Designing a minibinder against a Comamonas phage tail assembly chaperone-like protein

The target is a Comamonas protein containing a phage tail assembly chaperone-like domain, and the sequence shown may be only part of it.

Target sequence: MKTVIRLGEACAAGRFHAVLQYMVLQDEAEALAGWIEPGCDLPEDCTSGLIYDSQSSKLIDKKRPTDPAQVFDLAACCWVMPAGAQWERVRRERDRLMSATDWRVTRAMEIGQALAPEWVAYRQALRDVPLQPDPFAIDWPAAPADESTEAPTEAQH

Starting binder, 77 residues: QLNIEGITMIMKREERINRNTGKPYYWYKADVKDENGKLLAELHGSDEKEVKEALQIVLEEAKVIRKKQLEKELKKQ

Folding the sequences together gives this model.
């Protein structure tokens, strides 16, 4: 018995192909137009996740993405996070960090005081996070020091 | 199940989970055997139509192989 595979279009470099279909045929089978013999055995659990590497003549298992937002980049032969999906994650984290400081704004308004300048600056730095060029290398602003939520019984005089 | 000119195809459908989306999908496997139960081919794919189309390739191949065997046997007689 011999294995034949049918390939999708190659990556831009022409090296990697998705395997669209495969068959195991008798050794006597004639060459079939549009099908190739990969020169290796199929993995035991060969499913829809196979890539043919035309340079090595080997089959590669795509494996699972570590994150459901990842897409398979055929040219790199690996799962990658799209920049747009990464920006969505960056914006969600920014929103979470901003929301964690909203009570300080409300307290300042209730007691008739301006929000401390360091918290104003921090919140503005958070709003500016999406203006950074690379969603994979975000420079997150550091929150101002909040060393204790319970003040000493002796307030500063 | 299909039986064409003494060749039997038994197709099985397996439910699997898409690695990226988490959604279910079907995987099709067909074993193709002759009248004596000898395995002639295994067909695999995610698209039922494509697996069935591959059956035509296997049937045509099987006809060619049988024709050549019959021609060899007639020459020996």

The site centres on the target strand L20 to L25, with R6 and several loops nearby. The binder's fourth strand pairs with it, while the binder's helix reaches target A29, E30 and L32. All structures and binding effects here are computed rather than measured, and may be mistaken. Substitutions always refer to the binder, and each step is made on, and compared with, the best design so far.

1. N20D/E42N/E50K changes a loop residue grazing target P65 and W79, a strand residue paired with target V24, and a helix glutamate salt-bridged to target R6. Binding is predicted to worsen. No reliable complex emerges, but a lysine facing R6 plausibly turns attraction into repulsion.

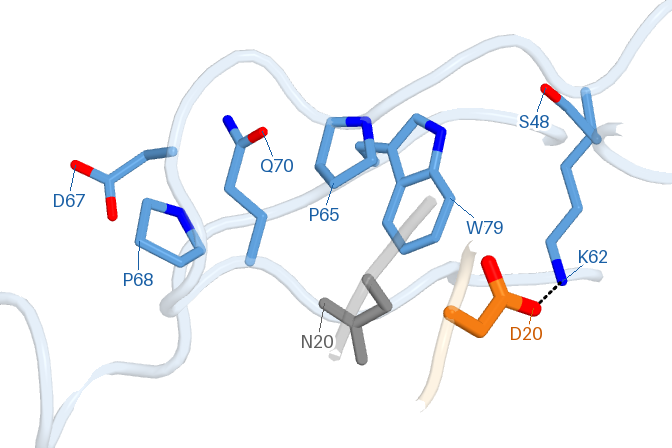
N20D near target P65 and W79, with the old side chain gray, the new one orange and target residues blue. These views use one predicted model apiece and draw its polar contacts as dashes; some don't hold up in repeat predictions, and the text doesn't count them.

2. In R19K/K38A/L43I, loop residue R19 rests against target R64, K38 brushes target Q26, and strand residue L43 lies on target M23. Introduced into the binder, these substitutions give a lower predicted affinity. The binder cannot be placed with confidence, so the cause stays open.

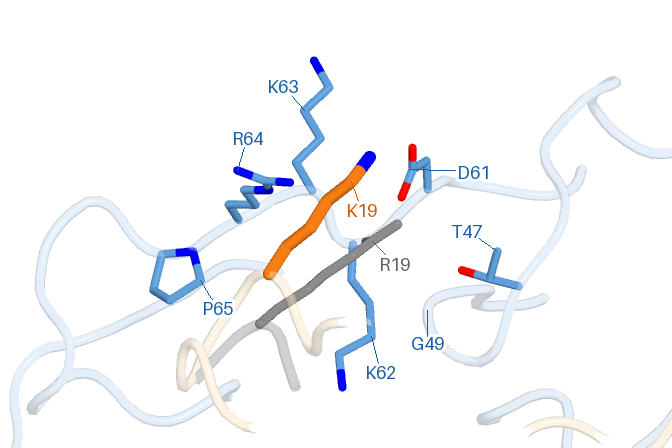
R19K near target R64, with the variant laid onto the earlier design's pose.

3. Y25L/E42N/E61T alters a third-strand tyrosine with no lasting contact, the partner of target V24, and a helix residue against target A29. In this variant, the binder's predicted hold is weaker. The complex is again uncertain. E42N recurs from step 1, and asparagine is a poor strand former, but it is not tested alone.

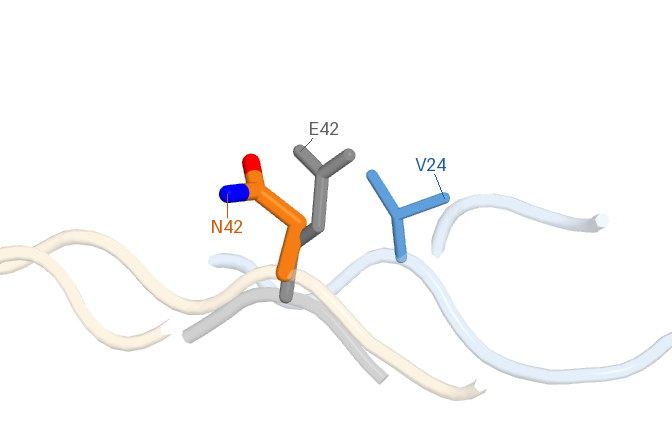
E42N beside target V24.

4. L43M/V58D changes the leucine on target M23 and a helix valine at the edge of target M23 and L25. Binding is expected to decrease relative to the best design so far. There is no dependable structure, though burying an aspartate beside these nonpolar side chains would probably be costly.

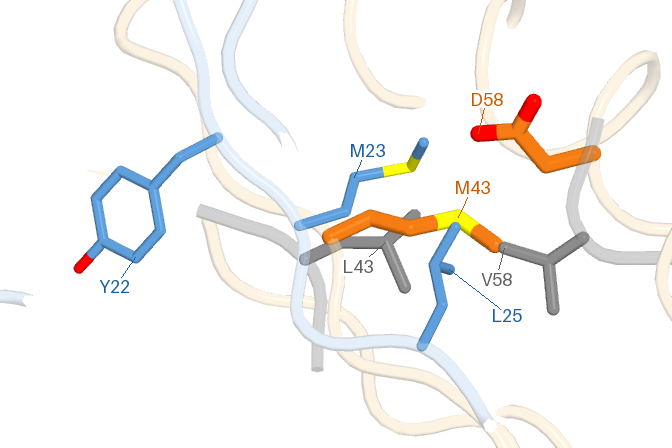
V58D and L43M near target M23 and L25, with the variant laid onto the earlier design's pose.

5. E61Q/Q69H changes two helix residues, E61 against target A29 and Q69 without a lasting contact. Once it is made, the predicted interaction is strengthened. Q61 hydrogen-bonds to the backbone of target E30, H69 hydrogen-bonds to target E28, and binder L40 now pairs with target Q26. Trading a negative charge for a hydrogen-bond donor probably suits this acidic loop. Both substitutions are carried forward.

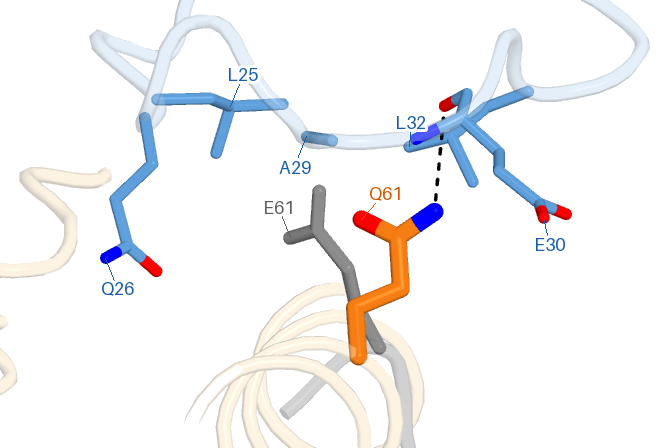
E61Q beside target A29, E30 and L32.

6. H44K/E50V/Q61N replaces the strand histidine that stacks and hydrogen-bonds with target Y22, the glutamate bridging to target R6, and the glutamine bonded to target E30. Binding is predicted to worsen sharply. No trustworthy pose remains. Losing the ring, the charge and the glutamine's reach could each contribute.

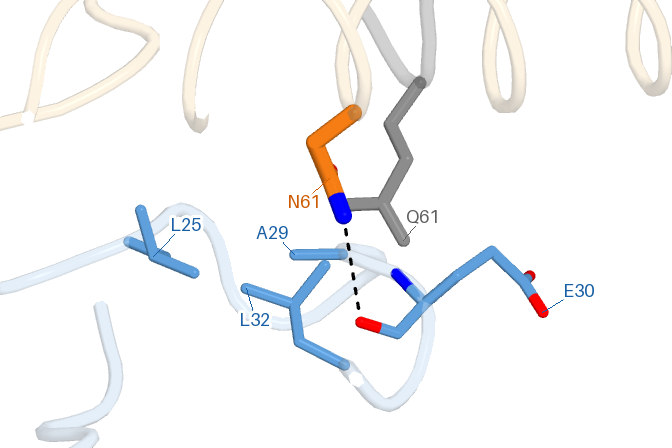
Q61N near target E30 and L32.

7. Y25F/L43F/H44W changes residues that respectively graze target T47, lie on target M23 and bond to target Y22. The resulting affinity is predicted to be badly compromised. The binding mode is unresolved, but two larger rings side by side may crowd the paired strands.

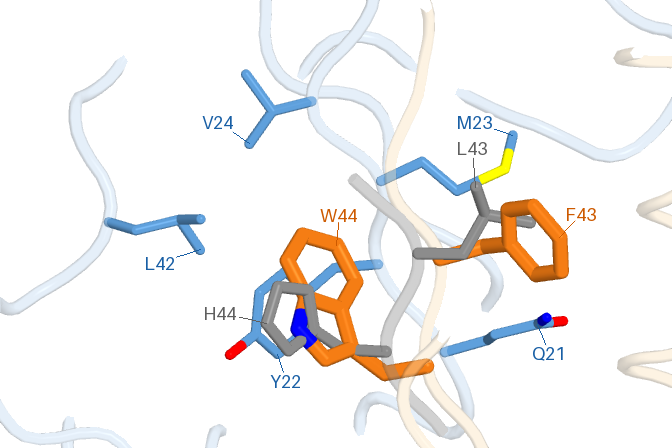
H44W and L43F near target Y22 and M23, with the variant laid onto the earlier design's pose.

8. Y25A/L40S/L43M changes the tyrosine near target T47 and the leucines against target Q26 and M23. In this variant, the modelled hold is much weaker. S40 and M43 keep those partners, but A25 makes no lasting contact, binder R16 leaves target T47, and binder V58 leaves target L25. The smaller side chains may support the interface less well even though the strands still pair.

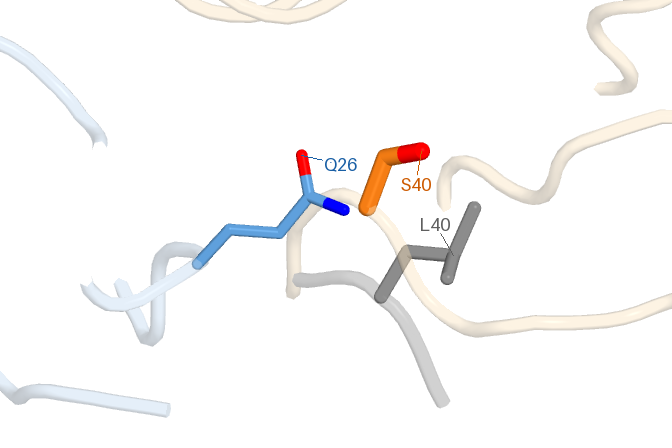
L40S beside target Q26.

9. L40V/A41P/E42Y rewrites the strand segment whose backbone bonds to target Q26 and V24, with A41 lightly touching target V24 and L25. Binding is expected to fall far below that of the best design so far. No credible complex is obtained. Proline lacks a backbone NH and distorts strands, making it a likely contributor.

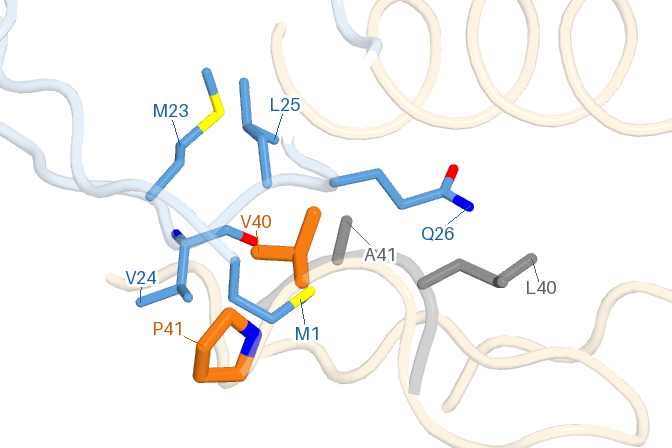
L40V and A41P near target V24 to Q26, with the variant laid onto the earlier design's pose.

10. E42Q/H44F/I57T changes the strand partners of target V24 and Y22, and a helix residue against target L32. Once it is made, the predicted interaction is roughly preserved. Both backbone pairings survive, and F44 still lies against Y22 without the side-chain hydrogen bond, while T57 only grazes L32. A ring of modest size may be enough at position 44. The substitutions are not kept.

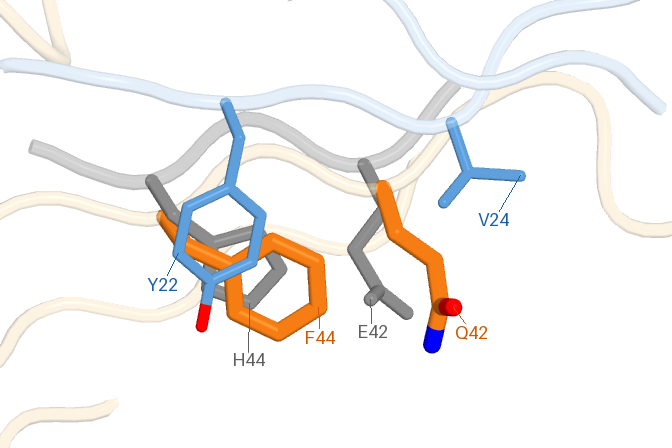
H44F and E42Q beside target Y22 and V24.

11. R16F/Y25W/A54S changes two strand residues, R16 against target T47 and Y25 just reaching it, and a helix alanine near target Q21, M23 and W35. Binding is predicted to improve greatly. F16 rests on T47, W25 hydrogen-bonds to the T47 backbone and lies against target R64, and S54 hydrogen-bonds to Q21. The binder resettles, bringing its N18, N20 and T21 onto target P65, T66 and D67, and its R19 away from the like charge of R64. Tryptophan's broad ring and NH donor plausibly suit this spot, but the gain belongs to the set, and all three are carried forward.

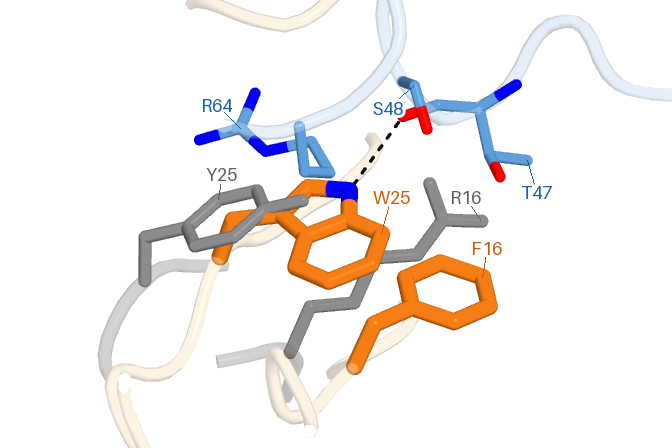
Y25W and R16F near target T47, S48 and R64, with the old binder laid onto the new pose.

12. A41I/L59Y changes the strand alanine grazing target V24 and L25, and a helix leucine with no lasting contact. The predicted affinity is about conserved. I41 reaches target M23 and L25, but binder I57 loses M23, so packing may simply be redistributed. Y59 finds no partner, and neither substitution is kept.

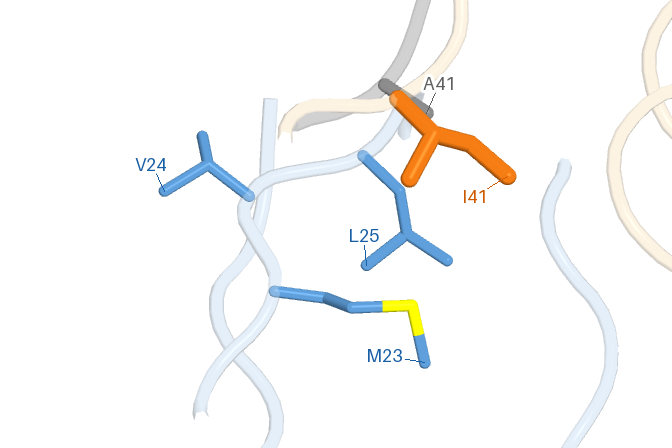
A41I beside target M23, V24 and L25.

13. E42K/S46D/E50M changes the partner of target V24, a loop serine brushing target L20, and the glutamate bridging to target R6. In this variant, the predicted hold is much weaker. The backbone bonds at 42 and 50 survive, but the salt bridge is gone and the binder moves, losing its contacts with target P65 to D67. Every variant lacking E50 fares worse, which suggests that its charge matters, although it is never changed alone.

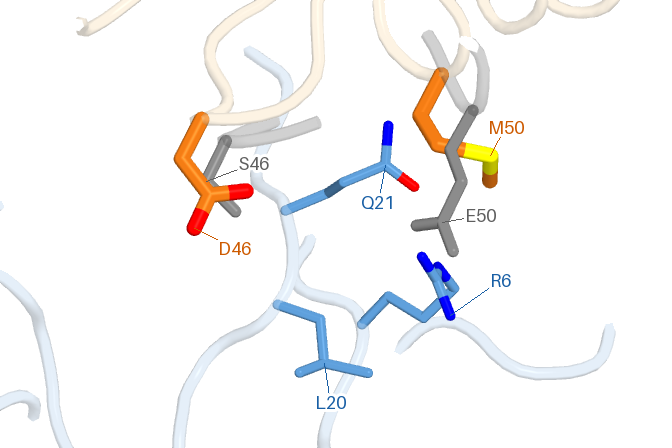
E50M and S46D near target R6, L20 and Q21, with the old binder laid onto the new pose.

14. W25Y/L43E/K76I changes the tryptophan on target T47 and R64, the leucine on target Q21 and M23, and a helix lysine with no lasting contact. Binding is expected to drop steeply from the best design so far. Y25 engages neither former partner, and the repositioned binder releases target P65 to D67. E43 hydrogen-bonds to Q21, but its charge next to M23 may add to the cost of losing the tryptophan.

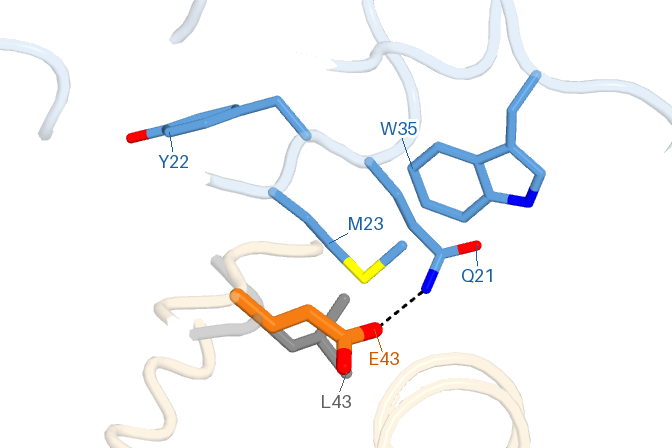
L43E near target Q21, M23 and W35.

15. L40D/E42D/L43M changes strand residues facing target Q26, V24 and M23. Once it is made, the predicted interaction is severely undermined. The binder has no well-defined position. Aspartate favors strands poorly, so two of them may destabilize the pairing edge.

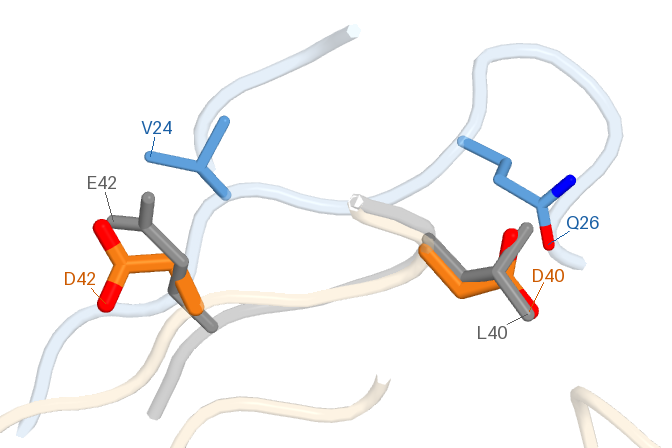
L40D and E42D near target Q26 and V24.

16. S46P/L59Y changes the loop serine near target L20 and the helix leucine that has no partner. Binding is predicted to worsen markedly. P46 still brushes L20, yet the contacts with target P65 to D67 disappear. Since L59Y is tolerated in step 12, proline is the likelier cause, perhaps by constraining the loop, though the local contacts do not explain it.

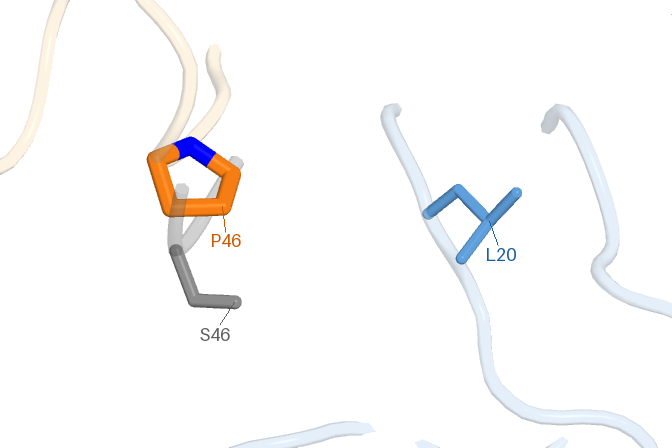
S46P beside target L20.

17. F16Y/E42R/V51A changes the ring on target T47, the partner of target V24, and a helix valine grazing target Q21. Together they give a much lower predicted affinity. R42 and A51 keep their positions' contacts, but Y16 leaves T47 and the binder comes off target P65 to D67. The added hydroxyl may fit poorly, though the other substitutions could also be responsible.

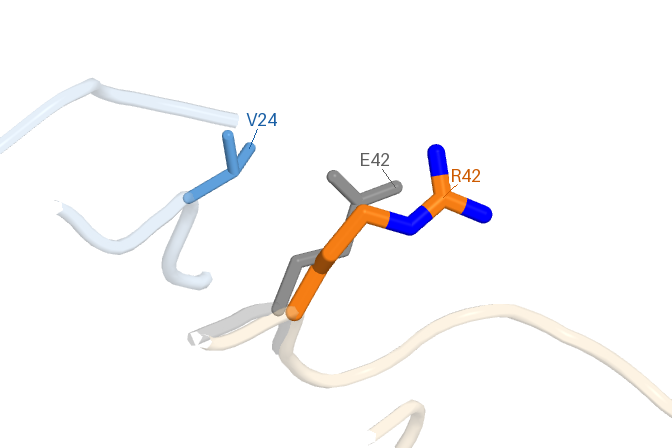
E42R beside target V24.

18. N18Q/L43V changes the second-strand asparagine bonded to the backbone of target P65, and the leucine on target Q21 and M23. In this variant, the modelled hold is far weaker. Q18 loses the bond, binder N20 and T21 lose their contacts with target T66 to P68, and V43 keeps only M23. Side-chain length probably matters, with glutamine too long or valine too short.

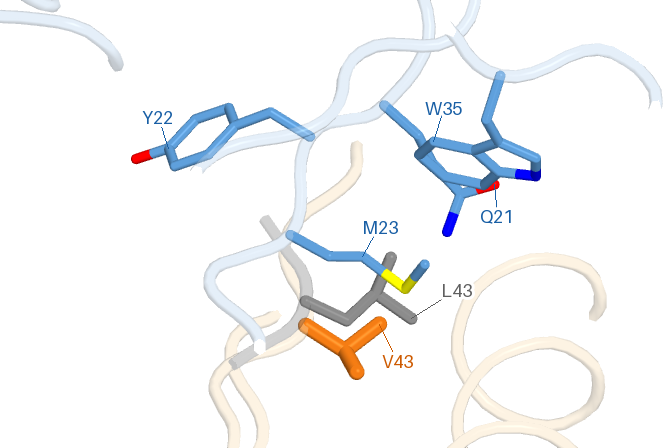
L43V near target Q21 and M23.

19. A41I/Q56K changes the alanine near target V24 and L25, and a helix glutamine with no lasting contact. Binding is expected to stay about level with the best design so far. As in step 12, I41 gains target M23 and L25 while binder I57 loses M23, again suggesting an even trade. K56 finds no partner, and neither substitution is kept.

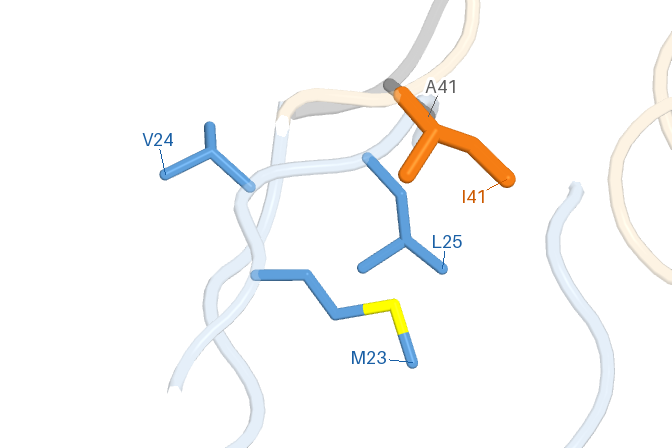
A41I next to target M23, V24 and L25.

The best design overall comes from step 11 and carries R16F/Y25W/A54S/E61Q/Q69H. It is predicted to bind far better than the start, with a confidently modelled interface.

Final binder: QLNIEGITMIMKREEFINRNTGKPWYWYKADVKDENGKLLAELHGSDEKEVKESLQIVLEQAKVIRKKHLEKELKKQ

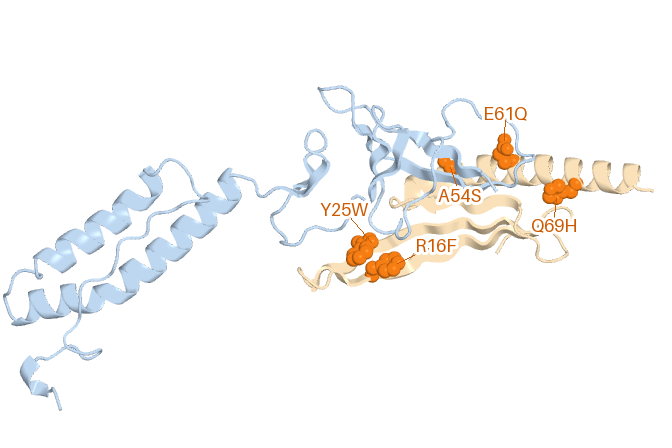
The whole final complex, with the target pale blue, the binder pale orange and side chains that differ from the start as orange spheres.

The predictions favor a binder whose positions 40, 42 and 44 pair backbone to backbone with target Q26, V24 and Y22. Leucine suits 40, glutamate or glutamine suits 42, and histidine or phenylalanine suits 44. Binder L43, I57 and V58 cover target M23 with nonpolar side chains, and every variant replacing L43 fares worse. Extra bulk at 41 brings no evident gain.

Along the helix, the predictions favor glutamate at 50 for target R6, serine at 54 for target Q21, and hydrogen-bond donors such as Q61 and H69 for the acidic loop around target E28 and E30. On the other flank, they favor F16, W25 and W27 around target T47, with N18, N20 and T21 along target P65 to P68. That last stretch of contacts is easily lost, even after distant substitutions.

The predictions disfavor proline or aspartate in the pairing strand, proline at 46, charges beside target M23, and loss of the acid facing target R6. Because substitutions are always tested in groups, these preferences are inferences about each position.